The target is the TubC N-terminal docking domain-containing protein from Bacillaceae.

Target sequence: MINNLLDQLVHNNIQLIISDNQKLKLLYQKNNVTDELKNQITKNKLKIMQRLLENKQARSVGFNIYGSGDLYEYRYGFGSYLYIERSANDLVTAWRANYPKGGDKPYKLKIIRKNSSFEKAFKEAKGFIDWLNKKNGKRY

Starting binder: MISLELLLDAMGSPYALYKKMKFKKKQGFSDEDLEEVKKLLKEIGFRPDKDEELYHIFMGKLQDTGKDEISKEEVKKIYKEAKKEWKEKKAKQ

A model of the two together, with the target as the first chain:
Amino acid sequence: MINNLLDQLVHNNIQLIISDNQKLKLLYQKNNVTDELKNQITKNKLKIMQRLLENKQARSVGFNIYGSGDLYEYRYGFGSYLYIERSANDLVTAWRANYPKGGDKPYKLKIIRKNSSFEKAFKEAKGFIDWLNKKNGKRY
Amino acid sequence: MISLELLLDAMGSPYALYKKMKFKKKQGFSDEDLEEVKKLLKEIGFRPDKDEELYHIFMGKLQDTGKDEISKEEVKKIYKEAKKEWKEKKAKQ
Repeated sequence: MINNLLDQLVHNNIQLIISDNQKLKLLYQKNNVTDELKNQITKNKLKIMQRLLENKQARSVGFNIYGSGDLYEYRYGFGSYLYIERSANDLVTAWRANYPKGGDKPYKLKIIRKNSSFEKAFKEAKGFIDWLNKKNGKRY
Repeated sequence: MISLELLLDAMGSPYALYKKMKFKKKQGFSDEDLEEVKKLLKEIGFRPDKDEELYHIFMGKLQDTGKDEISKEEVKKIYKEAKKEWKEKKAKQ
């Protein structure tokens, strides 16, 4: 539901941030925000704030974020990708896939968490990243 | 000028690119635009299969610009900056 709203905000160069007091603030240029758009933001305030927090969490771990949270991607090796993908009902699925050089079809795919809350899927995806970093001796 | 969104997609996985093209075909995305971006990445010598940390530094710097479109010259500059940061991090290990 809010994905179209968030896409509209990006298209119109409207930024949303969460202030220190847990309030949603708009940053925009003159004449970019209609009353209808403001009403949609207000109606969806809690969902937008949750999405911004989820995206902030994912970005802090190193995920690339597409479509304002439709797809999160973390590359952990050549052709090796960890995904969190959001469905229309706001549930997410975490999985990883391996691709051959120059190929667009994975030769390996493993589901980590299917049709779950973002919190649970992200926790398991982050756990995989942490495990990789520990195994490889990285201190991040 | 090139699309930053398309540049980031070309640096990502085949799955991310597939999802973008499937959803955005009606918005004028062309195979020629994608090939121009791939040519730029090849021209600067970007090797995602060799330097995982450099890849993340470069991706992060591109995303931090916040731009919709970016010049080829600015991409080249950002790549140089990413390589410098990457080399500095390796020197501190």

Every structure and every effect on binding here is computed, not measured.

## Y15R

Is the Y15R variant predicted to retain less affinity than the starting design?

Yes, it retains less. Binder Tyr15, in helix 2, lies against the target's Leu71, Tyr83 and Trp95 and hydrogen-bonds to Glu85. A charge may suit this largely nonpolar patch poorly, though the variant cannot be placed reliably.

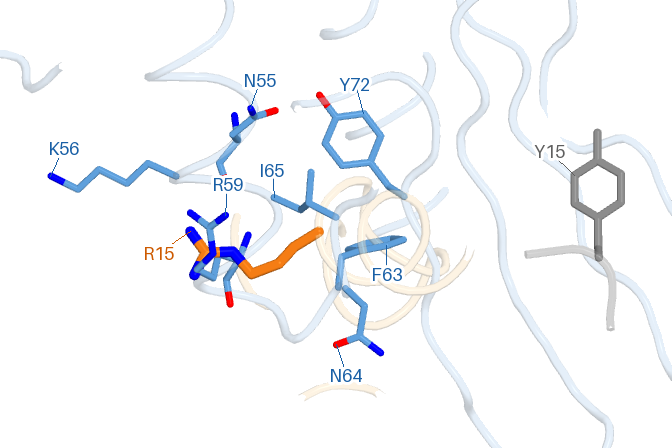
Y15R overlaid on the earlier pose, with the old side chain gray, the new one orange and target residues, including Arg59, Phe63 and Asn64, blue. In every panel, a dashed line is a polar contact in that particular model; the text goes by what most predictions agree on, which may be fewer bonds.

## Y15N

Is the Y15N variant expected to bind better or worse than the running best?

Worse; predicted binding drops. Asparagine is probably too polar for the same patch, but the pose is again uncertain.

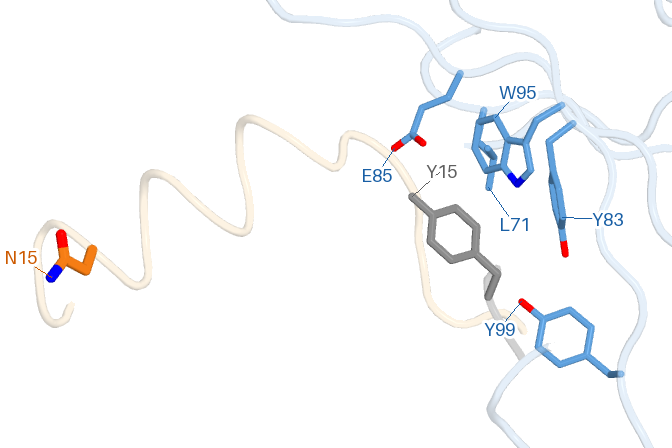
Y15N overlaid on the earlier pose, with target Leu71, Tyr83 and Trp95.

## A16M

Should I expect A16M to leave binding intact, or change it?

Expect it to stay intact. Binder Ala16 touches target Tyr66, whereas methionine reaches Leu71, Tyr83 and Trp95. The pose shifts and binder Tyr15 leaves target Leu71 and Tyr83, so gains may cancel losses. Alanine stays.

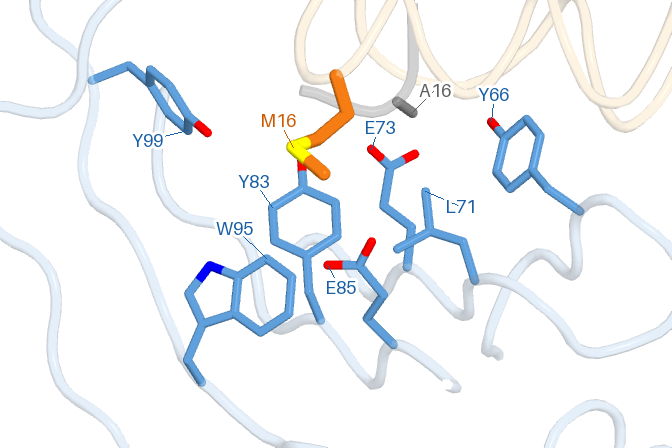
A16M with target Tyr66, Leu71, Tyr83 and Trp95.

## E52L

Suppose someone swaps in E52L. Is that a predicted upgrade?

Yes, a large one, and it becomes the running best. Binder Glu52, in helix 4, rests against target Arg75 and Tyr76, forming a salt bridge with the arginine. Leucine gives up the bridge, keeps both neighbours and adds target Tyr140, while binder Leu8 meets target Tyr66. Nonpolar packing seems worth more here than charge pairing.

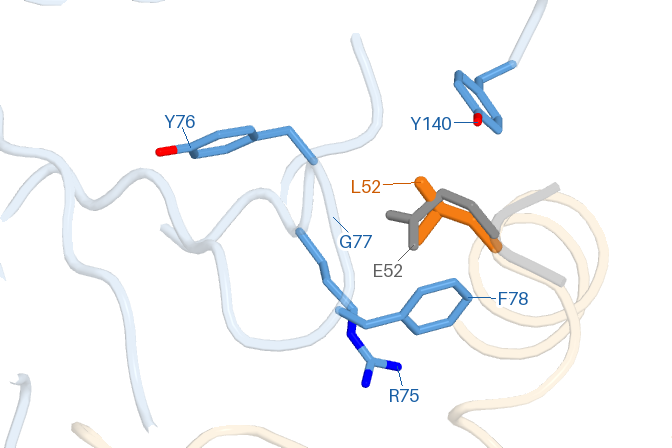
E52L with target Arg75, Tyr76 and Tyr140.

## M59S

Should the M59S variant be considered a downgrade from the running best?

No, it is a predicted upgrade and is carried forward. Binder Met59 leans on target Asn64, whereas serine hydrogen-bonds to it, plausibly a better match for a polar amide. Binder Asp68 also gains contact with target Val10.

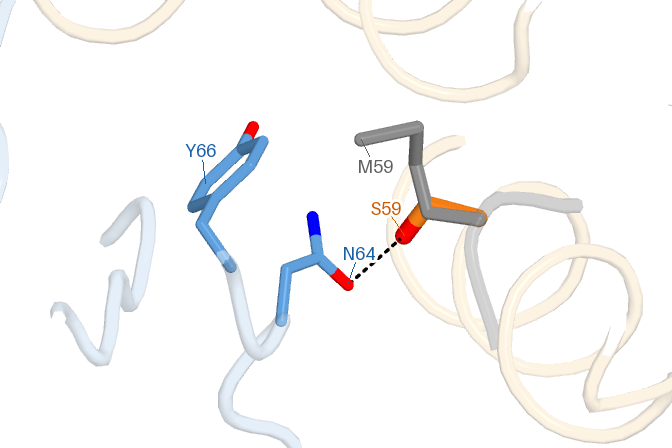
M59S with target Asn64 and Tyr66.

## M11Y

With M11Y, would you call the modelled binder stronger or weaker?

Much weaker. Binder Met11, in helix 1, only grazes target Arg75, and tyrosine finds no lasting partner. Binder Leu52 loses target Tyr140, while binder Tyr15 and Lys19 gain contacts with target Glu85. These changes do not explain so large a drop.

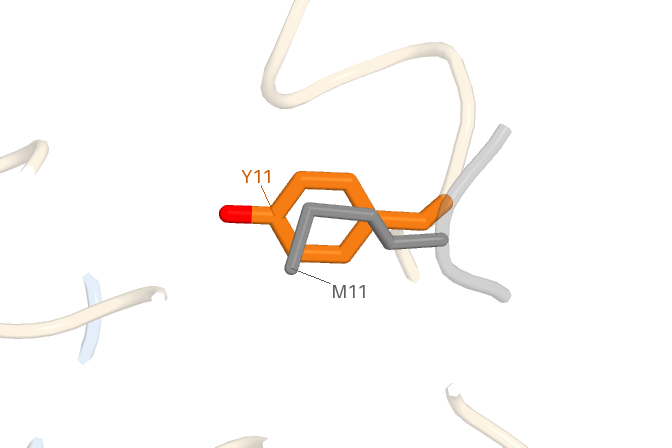
M11Y, with no target residue close enough to draw.

## L52H

Does the L52H variant retain less predicted affinity than the running best?

Yes, far less. Binder Leu52 sits against target Arg75, Tyr76 and Tyr140, but histidine merely brushes Arg75, Tyr76 and Gly77. Its more polar ring apparently cannot reproduce leucine's packing.

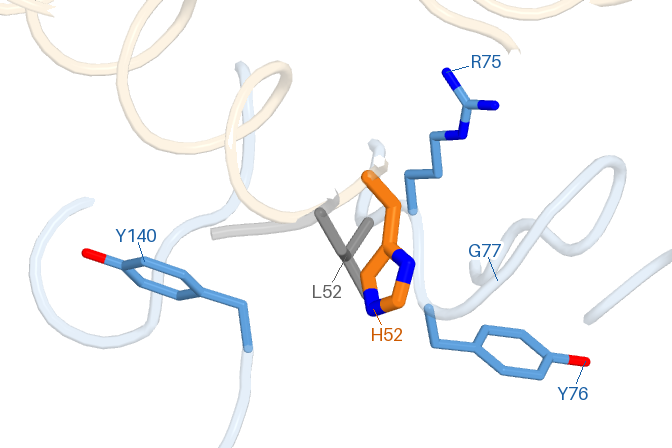
L52H with target Arg75, Tyr76, Gly77 and Tyr140.

## Y55T

I'm deciding whether to order the Y55T variant. Should it bind better or worse than the running best?

Far worse; predicted binding drops sharply. Binder Tyr55, in helix 4, lies against target Arg75, and an aromatic ring is a good partner for arginine's flat, charged end. Threonine probably cannot substitute, though no dependable pose shows what it does.

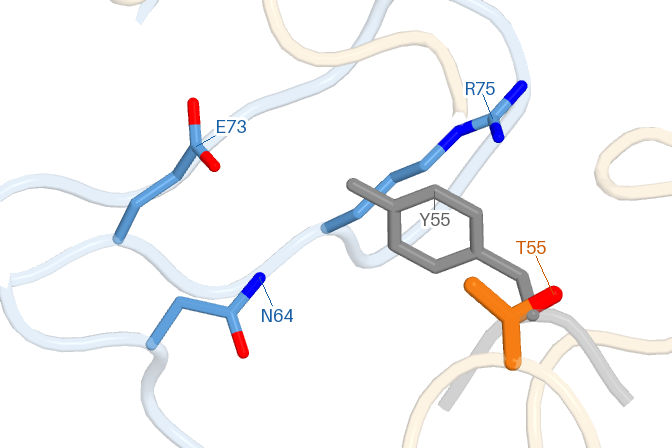
Y55T with target Asn64, Glu73 and Arg75.

## L52D

Should I expect L52D to preserve binding, or change it?

Expect a change for the worse. Aspartate forms a salt bridge with target Arg75 and touches Gly77, but lacks leucine's contacts with Tyr76 and Tyr140. Binder Asp49 also loses its own bridge to that arginine. Charge again appears a poor trade for packing.

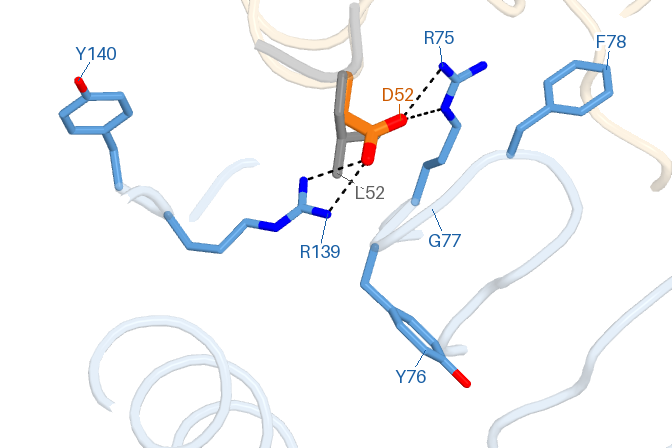
L52D with target Arg75, Tyr76, Gly77 and Tyr140.

## D9A, K20V, F23R and D68A

Suppose someone swaps in D9A, K20V, F23R and D68A together. Is that an upgrade?

Yes, a predicted upgrade, and all four join the running best. Binder positions 9, 20 and 23 previously lack stable target contacts. Now Val20 rests on target Tyr66, which binder Ala9 and Arg23 also skim. Binder Ala68 gives up aspartate's hydrogen bond to target His11, and binder Ser59 loses its bond to target Asn64. Better coverage of the Tyr66 ring may explain the gain, but no single replacement can take the credit.

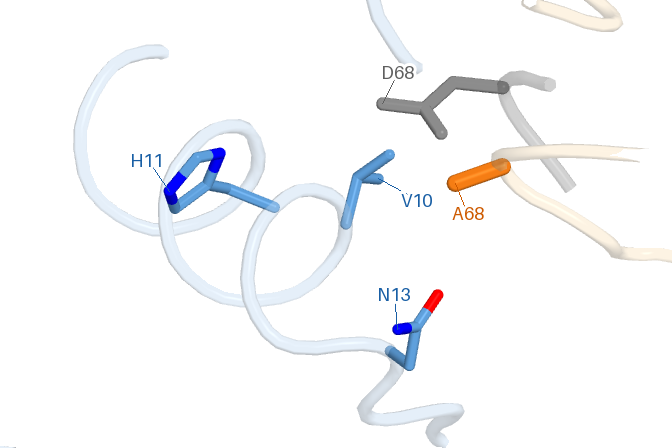
D68A with target Val10, His11 and Asn13.

## L8V, Y15F, L52F and D64L

We would like to know whether combining L8V, Y15F, L52F and D64L is a downgrade. Is it?

No, it is computed as a lateral move, and none is kept. Binder Val8 still holds target Tyr66, and binder Phe15 keeps tyrosine's packing without its hydrogen bond. Binder Phe52 stays on target Arg75, exchanging Tyr76 for Gly77 and Phe78. Binder Leu64 replaces a salt bridge to target Arg59 with packing. Individual effects could be offsetting one another.

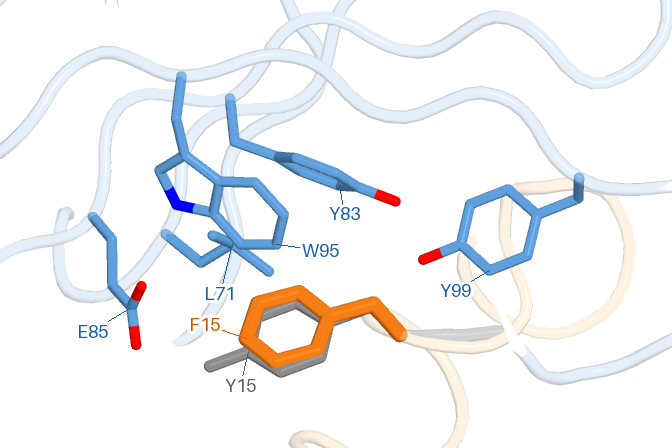
Y15F with target Leu71, Tyr83, Glu85 and Trp95.

## P48D

Does P48D make the modelled binder stronger or weaker?

Neither; it is comparable, and proline stays. This binder loop position hydrogen-bonds to target Arg75 through its backbone with either residue, which may be why the side chain matters little.

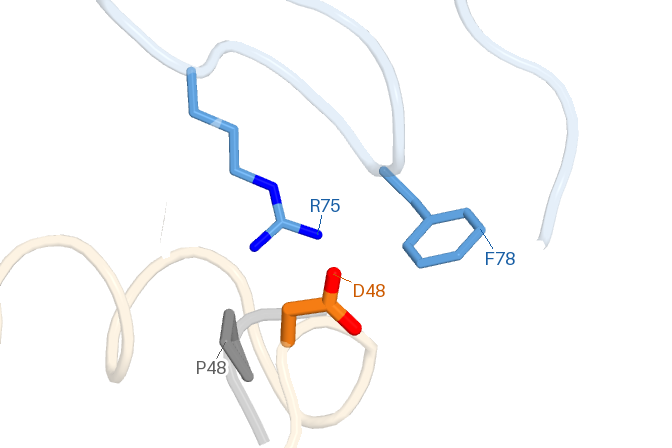
P48D with target Arg75 and Phe78.

## Y15M, D49Q, Q63E and T65S

Does the variant with Y15M, D49Q, Q63E and T65S retain less predicted affinity?

No, about the same, so the running best stands. Binder Met15 covers tyrosine's patch without the hydrogen bond. Binder Gln49 stays on target Phe78 and adds hydrogen bonds to Arg75, Gly79 and Tyr81. Binder Glu63 preserves a bond to the backbone of target Ile65, while binder position 65 has no settled contact either way. The added bonds bring no evident net benefit in this combination.

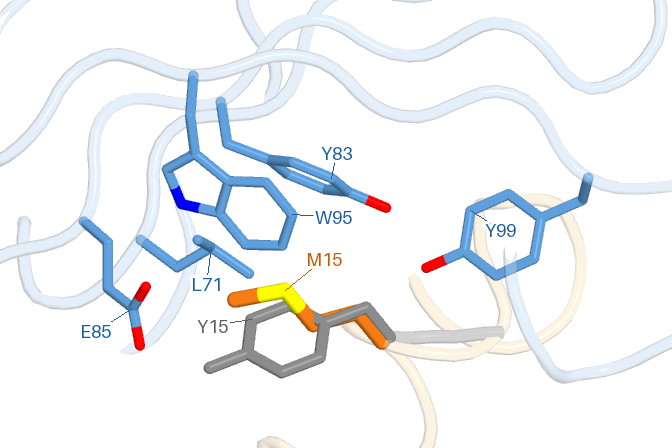
Y15M with target Leu71, Tyr83, Glu85 and Trp95.

## M21R

Is the M21R variant expected to bind better or worse?

Neither, it is about the same and is not kept. Neither side chain at this helix 2 position engages the target consistently, so there is presumably little to gain or lose.

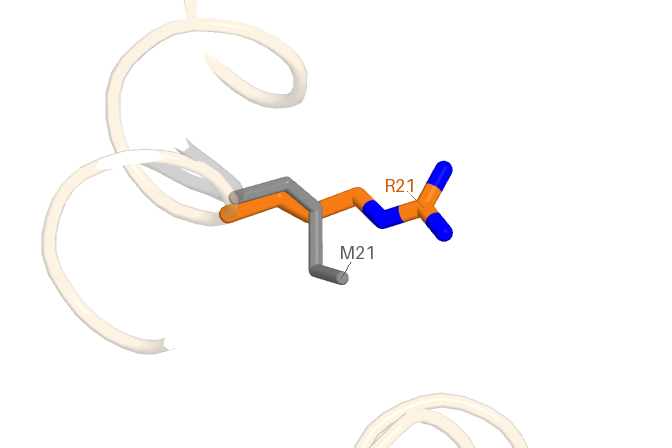
M21R, with no target residue near enough to show.

## H56N

Should I expect H56N to leave binding intact, or alter it?

Expect it to remain intact, though histidine stays. Binder His56 contacts target Tyr74 and hydrogen-bonds to the Arg75 backbone, whereas asparagine hardly reaches Arg75. Binder Tyr55 also loses a hydrogen bond to target Asn64. The contacts do not explain this tolerance.

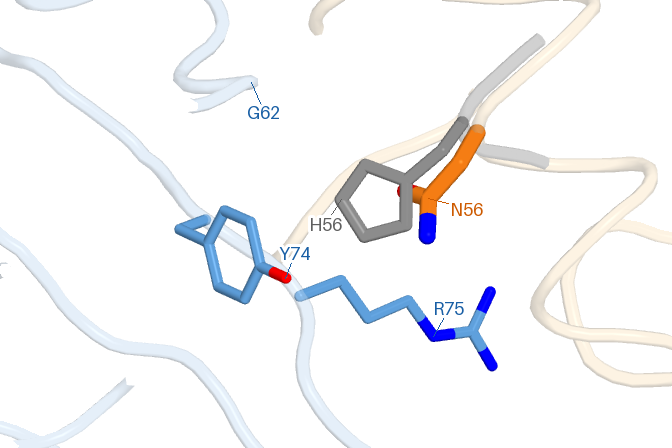
H56N with target Gly62, Tyr74 and Arg75.

## L8K

Suppose someone swaps in L8K. Is that a predicted upgrade?

No, more of a wash, and leucine remains. Like binder Leu8, lysine lies along target Tyr66 and keeps the backbone hydrogen bond to it, adding a bond to the backbone of target Ile65. Its long hydrocarbon stem probably stands in for leucine.

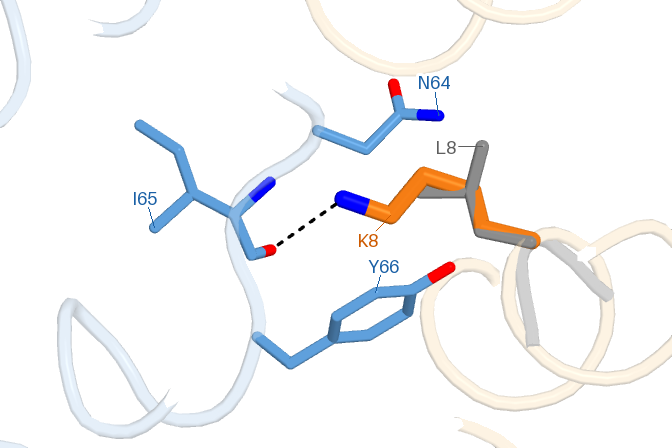
L8K with target Asn64, Ile65 and Tyr66.

## Y15A

Should the Y15A variant count as a downgrade?

No, the prediction is essentially a lateral move, and tyrosine stays. Of binder Tyr15's contacts, alanine keeps only target Tyr83, while binder Tyr55 gains a hydrogen bond to target Glu73. The ring thus seems dispensable here. Arginine and asparagine may suffer from polarity more than lost bulk, although they are tested in the starting design.

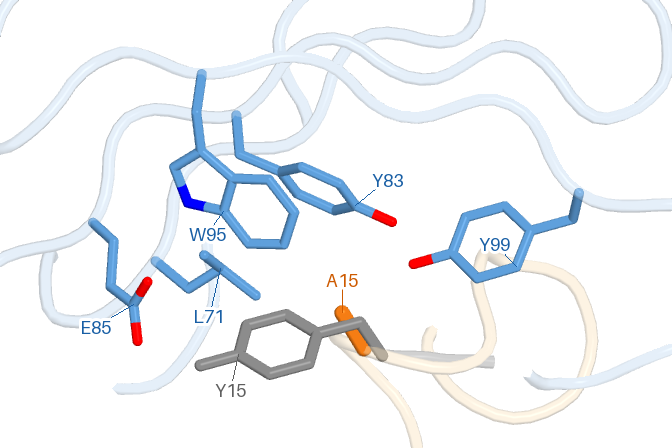
Y15A with target Leu71, Tyr83 and Trp95.

## L52M

With L52M, would you call the modelled binder stronger or weaker?

Neither; it is comparable, and leucine is retained. Binder Leu52 contacts target Arg75 and Tyr76, while methionine contacts Tyr76 and Gly77. Another nonpolar side chain apparently serves as well.

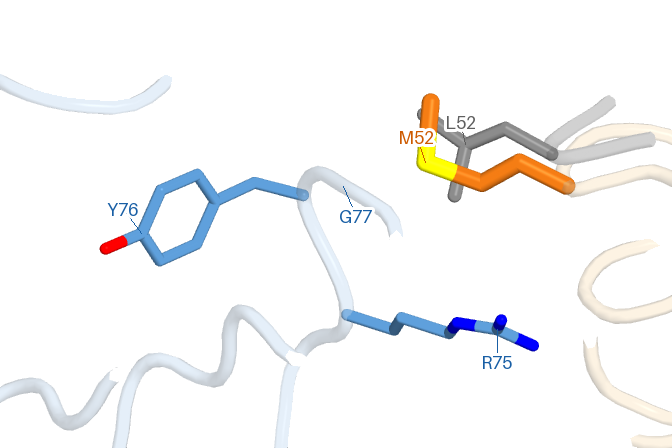
L52M with target Arg75, Tyr76 and Gly77.

## A16V

Does the A16V variant retain less predicted affinity than the running best?

No, it retains about the same and is not adopted. Valine keeps binder Ala16's contact with target Tyr66 and adds Leu71 and Glu73. As with methionine, touching more of the target brings no clear advantage.

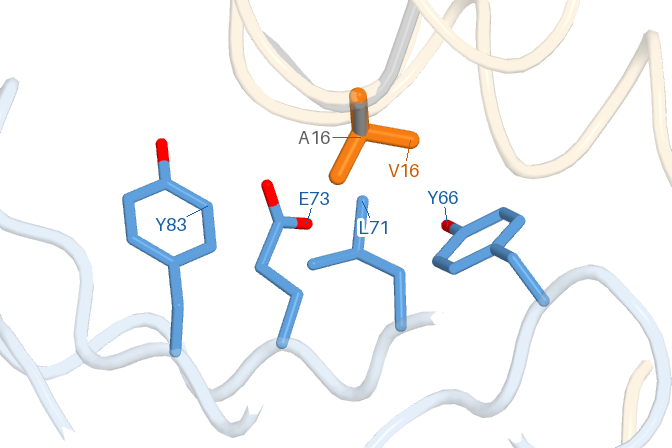
A16V with target Tyr66, Leu71 and Glu73.

## What this target wants

The overall best design carries D9A, K20V, F23R, E52L, M59S and D68A. It has a confidently modelled interface and is predicted to bind far better than the start.

Its sequence: MISLELLLAAMGSPYALYKVMKRKKKQGFSDEDLEEVKKLLKEIGFRPDKDLELYHIFSGKLQDTGKAEISKEEVKKIYKEAKKEWKEKKAKQ

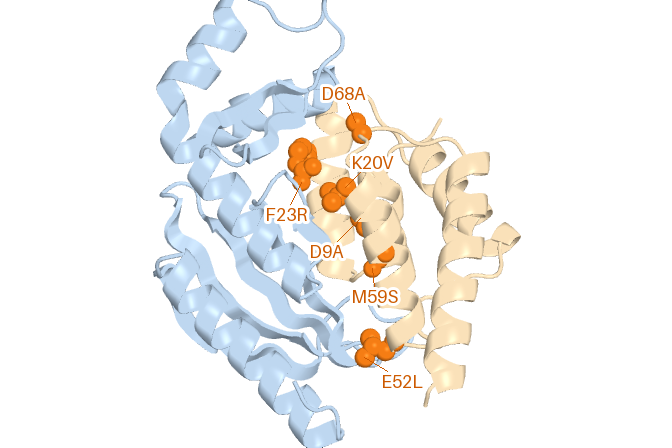
The final complex, with the target pale blue, the binder pale orange and side chains that differ from the start as orange spheres.

The predictions most clearly favor packing around target Arg75 and Tyr76. Binder position 52 does best with a nonpolar residue such as leucine or methionine, and position 55 with tyrosine rather than threonine. Serine is preferred to methionine at binder position 59, although its hydrogen bond does not persist.

Target Tyr66 is covered by binder Glu5, Leu8, Ala16 and Val20, the last favored only as part of a group. Binder position 15 faces target Leu71, Tyr83 and Trp95 and accepts tyrosine or alanine, as well as phenylalanine or methionine in combined variants. Binder positions 8, 16, 21, 48 and 56 tolerate the replacements tried.

On the binder, the predictions favor avoiding acids or histidine at 52, arginine or asparagine at 15, and tyrosine at 11. Extra contacts alone, even salt bridges, do not ensure better predicted binding.